# A nanobody against the sporulation protein YqfC

The surface we will be looking at belongs to YqfC, a sporulation protein from Bacillota. It combines strands rich in isoleucine with helices and loops bearing many acidic side chains.

The target sequence: MSDRFLENYHGKHVLIEMEGNIKIKGYVEDYNFGEDFDEEYDSICIRVDEIEAISDTEMKNIGEVICIYENEIISIYEI

The starting nanobody: DVQLQASGGGSVQAGGSLRLSCVASQNLDIFSSLGWYRQVPGSQRERVALIMLGMKIYAGSVEGRFTISRDNAKNSIYLQMNNLKPEDSAVYYCRAKTSGIYWGQGTQVTVSS

Co-folded model of the target and the binder:
Amino acid sequence: MSDRFLENYHGKHVLIEMEGNIKIKGYVEDYNFGEDFDEEYDSICIRVDEIEAISDTEMKNIGEVICIYENEIISIYEI
Amino acid sequence: DVQLQASGGGSVQAGGSLRLSCVASQNLDIFSSLGWYRQVPGSQRERVALIMLGMKIYAGSVEGRFTISRDNAKNSIYLQMNNLKPEDSAVYYCRAKTSGIYWGQGTQVTVSS
Repeated sequence: MSDRFLENYHGKHVLIEMEGNIKIKGYVEDYNFGEDFDEEYDSICIRVDEIEAISDTEMKNIGEVICIYENEIISIYEI
Repeated sequence: DVQLQASGGGSVQAGGSLRLSCVASQNLDIFSSLGWYRQVPGSQRERVALIMLGMKIYAGSVEGRFTISRDNAKNSIYLQMNNLKPEDSAVYYCRAKTSGIYWGQGTQVTVSS
């Protein structure tokens, strides 16, 4: 059962750390309660301001939206 | 080698929905990224939606309207396109990446006002 932790970040600017030295800065446009979609994990969708990644030019995501499941997030901070 | 077969395109009125499908000849877990791109004549292919490293990535112009998903049992990825607009008209290509890049054949999506 979700504690809805990620909901606290809806409408806020955040820094997110994920595996692979990926750091994402952006605005949390949406929070998705996983149970509403028959999904195990909640997620947030971030309109990207910056991405720091080790690899792959495909991560040129200014203006794009990234949706990330809670189990993929190592840390999240309001900035 | 990797082969991708895309399908599901067609003509719809603005506000309509379409679901694109892409079947891979190999298990989806071998790919570092899986996605959908689109192209109008005279322009480069643009990224529409991508699954990569536990993330789903969308072009800002389709966020909230399009959803990428995958079904590993069927070696398939999908693009659910809702609330379609005339500017979504394009040839859509599925793409898979490992050490190489593989493209499906295009499927035409036409949205009339």

Numbering runs sequentially along each chain, without an antibody scheme. All structures and effects on binding were computed, not measured. Each variant was built on the current lead, initially the starting nanobody, and replaced it only if the prediction improved.

## 1. Changes in CDR2 and CDR3

G54N/M55L/Y58L/R95K was predicted to bind worse than the start. Neither design could be placed reliably on the target, so we have no contacts to explain the difference.

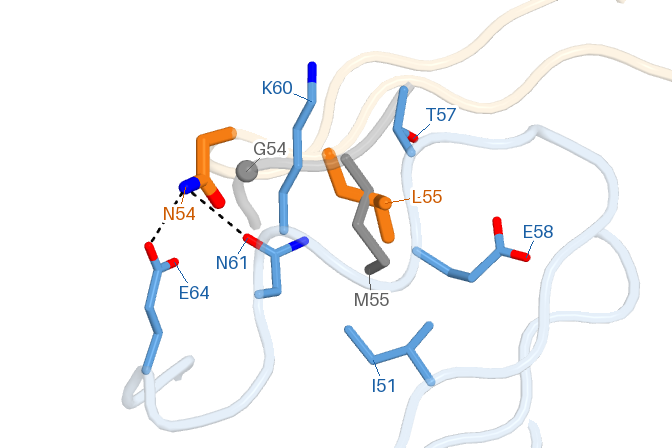
M55L and G54N near target Glu58 and Asn61, the old binder overlaid on the new pose, with old side chains gray, new ones orange and target residues blue. These views use one predicted model apiece and draw its polar contacts as dashes; only those that persist from model to model count as bonds in the text.

## 2. Positions 53, 54, 56 and 97

With L53R/G54K/K56F/K97E, predicted affinity was higher, and this became the current lead. Now we had a credible pose. In CDR2, Phe56 lay against target Cys67 and Tyr69 and formed a backbone hydrogen bond with Cys67, while Lys54 rested on target Glu72. Arg53 found no steady partner, and CDR3's Glu97 sat near the like-charged target Glu58. We cannot yet divide the credit.

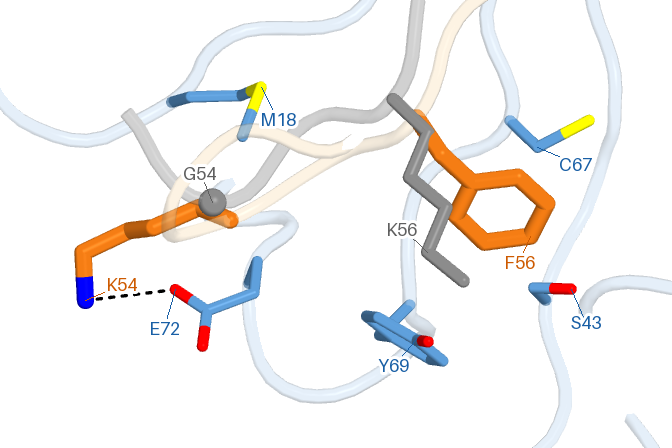
K56F and G54K with target Cys67, Tyr69 and Glu72.

## 3. Position 52

M52Y, in CDR2, was predicted to bind far better and took over as the current lead. Methionine had touched target Met59. Tyrosine kept that contact and also reached target Asp56, packing and hydrogen bonding there. A ring with a polar tip probably suits this mixed hydrophobic and acidic patch.

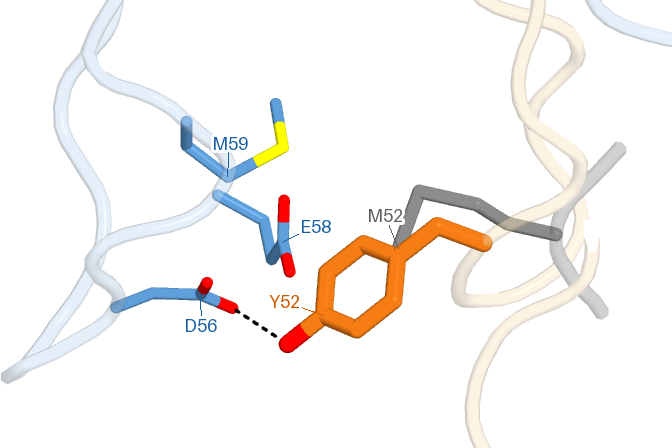
M52Y with target Asp56, Glu58 and Met59.

## 4. Positions 53 and 58

R53K/Y58K was predicted to destabilize the complex greatly. In the current lead, Arg53 leaned on target Ile22, while Tyr58 touched target Cys67 and bonded backbone to backbone with Val65. The pose became unreliable, and either lysine could have been responsible.

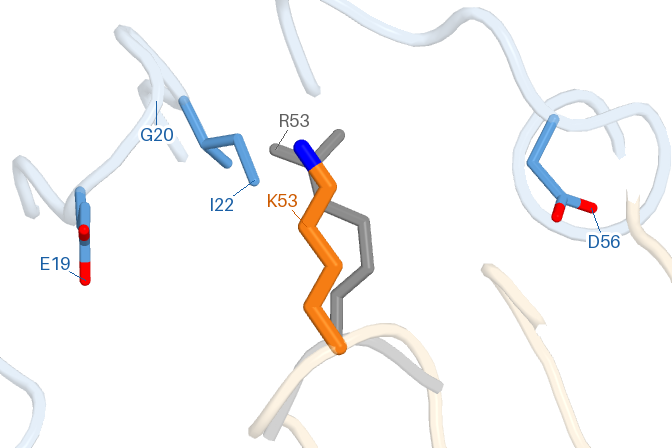
R53K with target Glu19, Ile22 and Asp56.

## 5. All three CDRs

Predicted affinity was much lower for L34I/F56K/T98N/S99E. Binder positions 34, 98 and 99 had no steady contacts before or after. Lys56 kept the backbone bond but lost the ring's packing against target Cys67 and Tyr69, making it the likeliest cause. Framework Arg47 also lost its salt bridge to target Glu58.

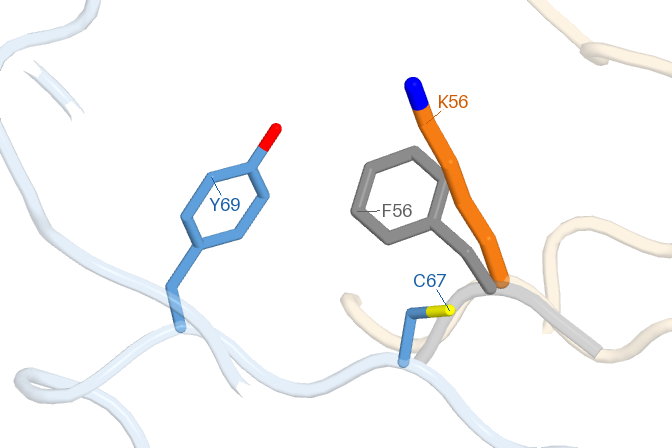
F56K with target Cys67 and Tyr69.

## 6. CDR1 and CDR2

L28I/Y52G/M55L/F56K was predicted to bind far worse. It left no dependable pose. Leu28 had lacked a steady partner, but the variant removed both the Tyr52 and Phe56 rings and altered Met55, which had nestled against target Met18, Met59 and Ile66.

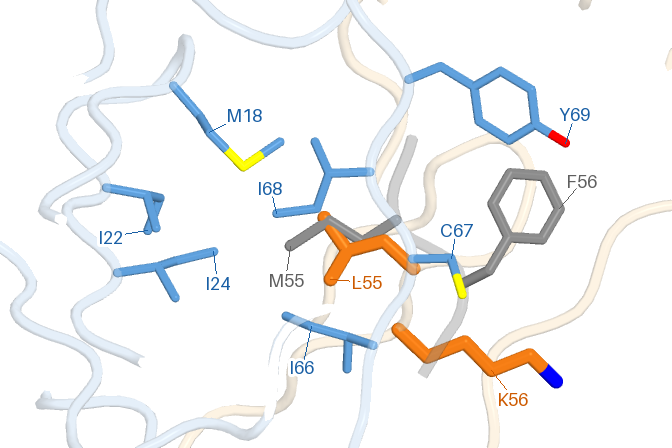
M55L and F56K with target Met18, Ile66, Cys67 and Tyr69.

## 7. Positions 53 and 56

For R53K/F56I, predicted affinity was much lower. Lys53 exchanged arginine's contact with target Ile22 for a salt bridge to Asp56. Ile56 kept the backbone bond to target Cys67 without the side-chain packing. Hydrophobicity alone may not replace a flat ring, though the two mutations were not separated.

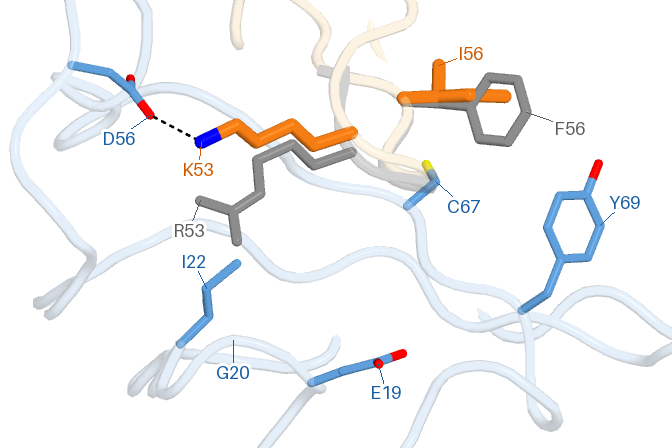
F56I and R53K with target Ile22, Asp56, Cys67 and Tyr69.

## 8. Positions 57 and 58

I57M/Y58L, in CDR2, was predicted to stabilize the complex greatly and became the current lead. The pose shifted. Ile57 had touched target Met59, Glu64 and Ile66, whereas Met57 lay against Ile62 and Ile66. Leu58 gave up tyrosine's contacts and held no steady ones.

In the framework, Arg19 gained a salt bridge to target Glu39 and a hydrogen bond to the Phe37 backbone. Arg47 left target Glu58 and Glu64 for the Asn61 backbone. The benefit may have come from this broader resettling.

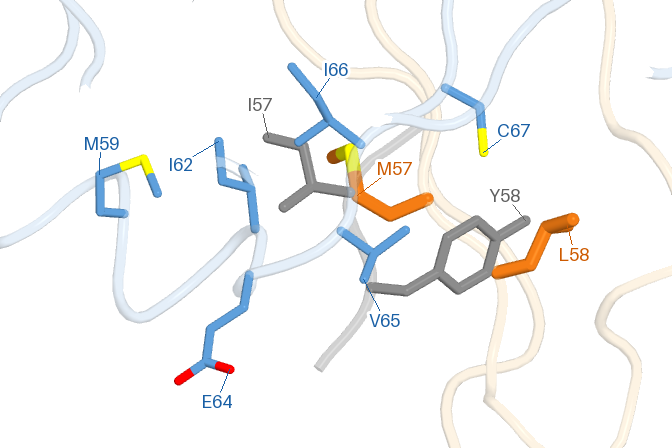
I57M and Y58L with target Ile62, Val65, Ile66 and Cys67.

## 9. Position 56

F56N was predicted to bind much worse. In the shifted pose, Phe56 had covered target Ser43, Cys67, Ile68 and Tyr69. With asparagine the placement became uncertain, presumably because a small polar amide cannot cover that largely hydrophobic surface.

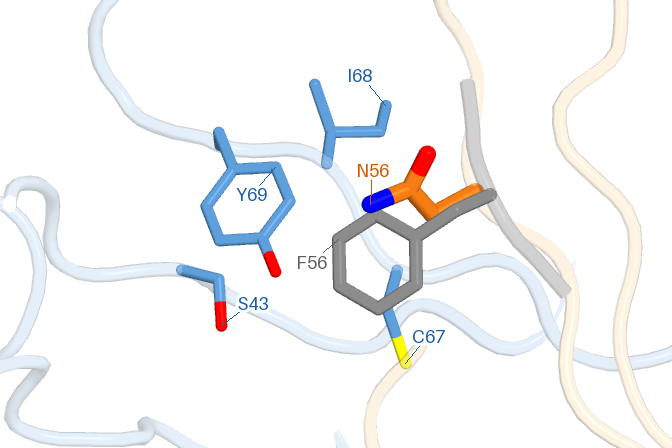
F56N with target Ser43, Cys67, Ile68 and Tyr69.

## 10. Positions 55 and 57

M55L/M57I lowered predicted affinity sharply. Leu55 still met target Met18 and Ile66 and added Ile68, while position 57 moved from target Ile62 and Ile66 to Met59 and Glu64. Elsewhere, binder Arg19, Arg53 and Ser69 lost contacts with target Phe37, Ile54 and Tyr69, respectively. Branched side chains may have seated the loop differently.

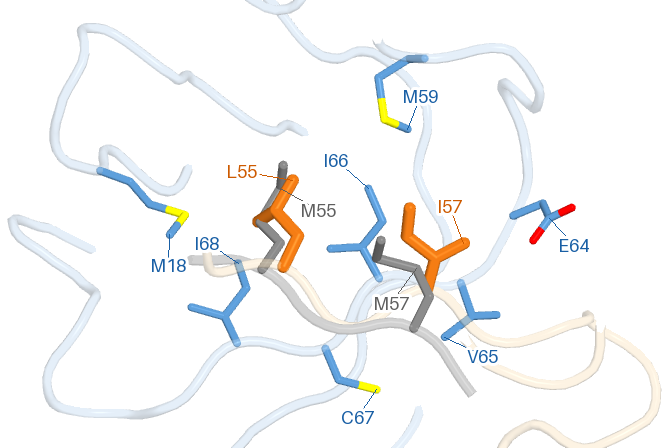
M55L and M57I with target Met18, Met59, Glu64 and Ile66.

## 11. Position 54

K54H was predicted to destabilize the complex severely. Histidine stayed against target Glu72 and hydrogen bonded to it, but lysine's salt bridge to target Glu19 disappeared. Binder Tyr52 also slid from target Glu58 toward Asp56 and Met59. Shorter and mostly neutral, histidine probably lacked the reach and charge for this acidic spot.

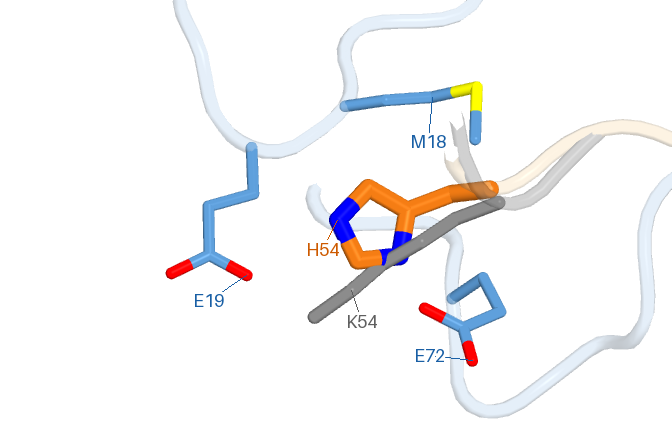
K54H with target Met18, Glu19 and Glu72.

## 12. Positions 55 and 56

M55S/F56Y was predicted to bind far worse. No trustworthy pose remained. Serine is probably too small and polar to replace Met55 against target Met18 and Ile66, so we cannot tell whether tyrosine alone would have been tolerated at 56.

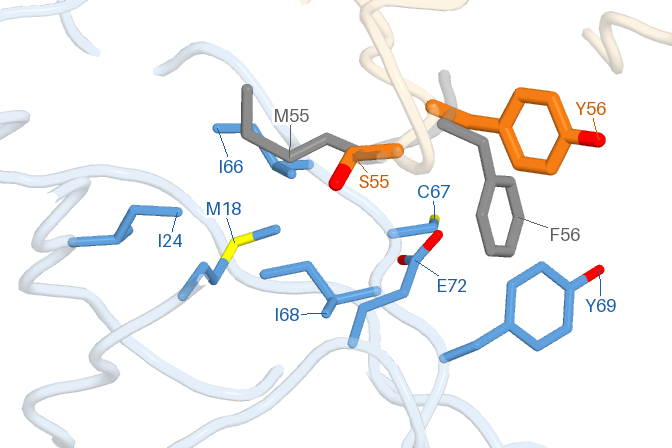
M55S and F56Y with target Met18, Ile66, Cys67 and Tyr69.

## 13. Position 57

M57I left predicted affinity essentially unchanged, and the current lead kept Met57. Isoleucine held on to target Ile62 but not Ile66, while binder Arg47 gained a hydrogen bond to the target's Ile62 backbone.

Now look back. Since isoleucine served about as well, variant 8's gain points to Y58L, although Leu58's own contacts do not explain it. Likewise, variant 10's loss points to M55L.

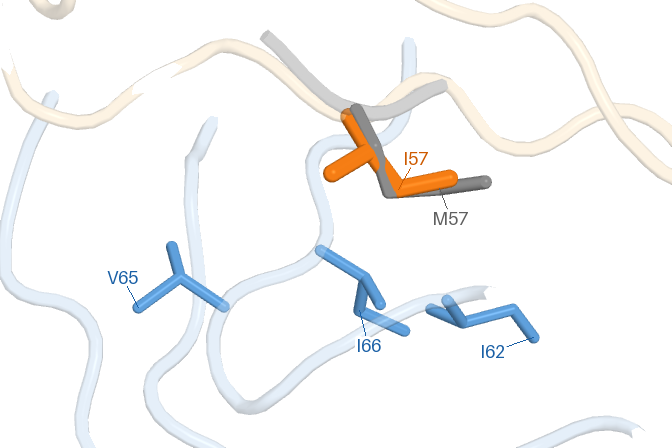
M57I with target Ile62, Val65 and Ile66.

## 14. Positions 52 and 56

With Y52G/F56K, predicted affinity was far lower. Tyr52 had hydrogen bonded to target Glu58 and lain against Glu58 and Ile62. Removing it together with the Phe56 ring left the binder without a convincing placement.

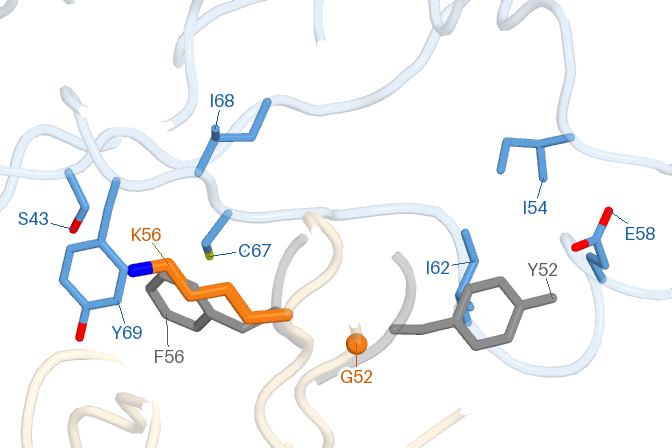
F56K and Y52G, overlaid on the earlier pose, with target Glu58, Ile62, Cys67 and Tyr69.

## 15. Position 56

F56K alone was predicted to bind much worse. The pose again became uncertain, so restoring the original lysine was sufficient for a large loss. A flexible, charged chain seems poorly matched to target Cys67, Ile68 and Tyr69.

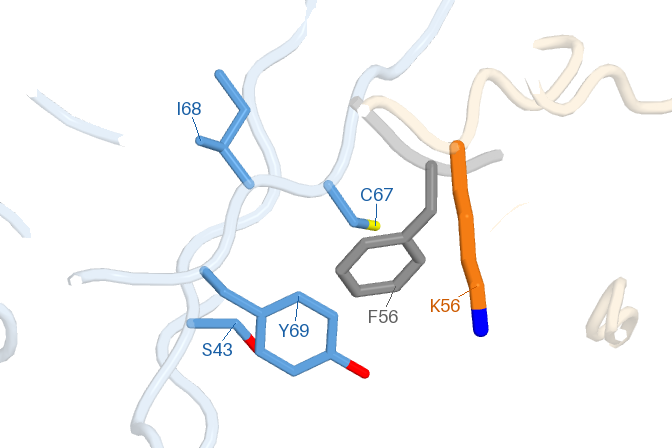
F56K with target Ser43, Cys67, Ile68 and Tyr69.

## 16. Across CDR2

L50N/Y52F/R53H/F56D was predicted to destabilize the complex greatly. Leu50 had only grazed target Asn61, but Arg53 had formed a salt bridge with target Glu58, bonded to the Ala53 backbone and touched Ile54. The variant also removed Tyr52's hydroxyl and put an acid at 56. With no reliable pose, we cannot apportion the loss.

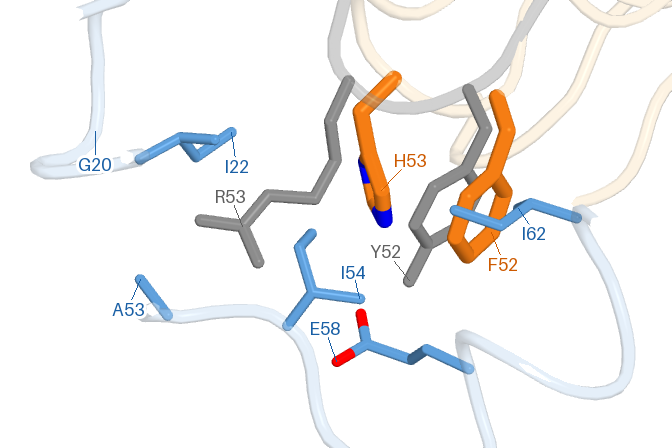
R53H and Y52F, overlaid on the earlier pose, with target Ala53, Ile54 and Glu58.

## 17. Positions 52, 56, 57 and 58

Predicted affinity fell steeply with Y52P/F56K/M57I/L58Y. The binder could no longer be positioned with confidence. F56K might account for that alone, but the variant also lost the Tyr52 ring and reversed Y58L.

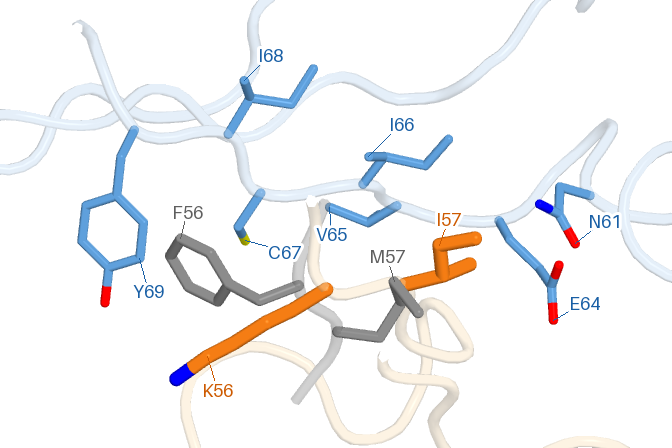
F56K and M57I with target Ile66, Cys67 and Tyr69.

## 18. Position 55

M55K was predicted to bind far worse. No well-defined pose emerged. Lysine resembles methionine in shape, but placing a charge against target Met18 and Ile66 was probably costly.

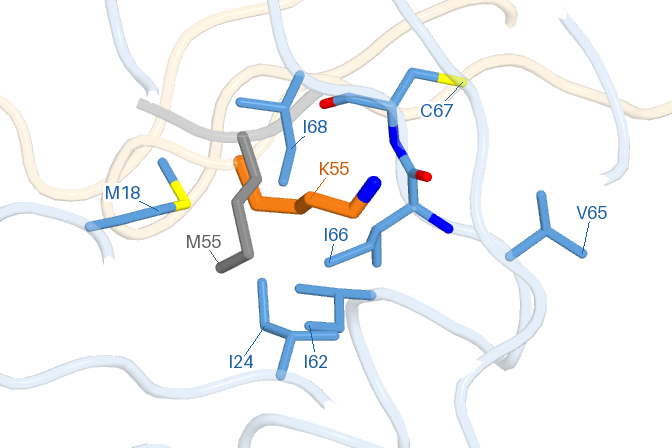
M55K, overlaid on the earlier pose, with target Met18, Ile24 and Ile66.

## What this target wants

Variant 8 was best overall. Carrying M52Y/L53R/G54K/K56F/I57M/Y58L/K97E, it had a confidently modelled interface and was predicted to bind far better than the start.

Its sequence: DVQLQASGGGSVQAGGSLRLSCVASQNLDIFSSLGWYRQVPGSQRERVALIYRKMFMLAGSVEGRFTISRDNAKNSIYLQMNNLKPEDSAVYYCRAETSGIYWGQGTQVTVSS

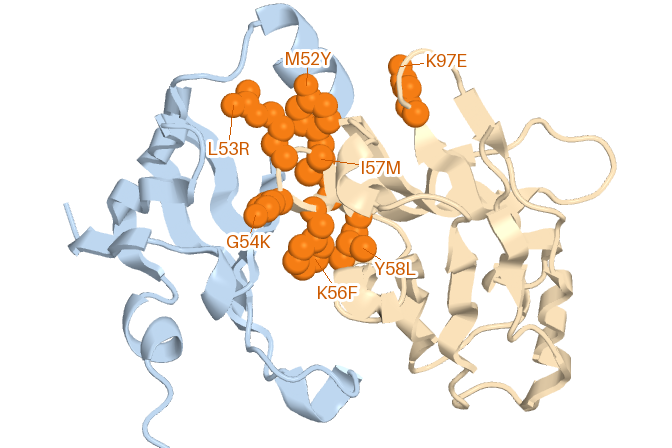
The final complex, with the target pale blue, the binder pale orange and side chains differing from the start as orange spheres.

The predictions favor a hydrophobic CDR2 center. Binder Phe56 covers target Cys67, Ile68 and Tyr69, Met55 meets target Met18 and Ile66, and methionine or isoleucine at 57 reaches target Ile62. Leucine is favored over tyrosine at 58, apparently indirectly.

Beside that center, they favor partners for the target's acids: Tyr52 for Glu58 and Lys54 for Glu19. Binder Arg53 also pairs with Glu58, but was never changed alone. Framework Arg19, Thr67, Ser69, Gln80 and Asn82 extend the interface around target Phe37, Glu39 and Tyr69, though their importance went untested.

The predictions argue against lysine or asparagine at 56, histidine at 54, and lysine or even leucine at 55, where methionine's flexible, uncharged chain appears to fit best.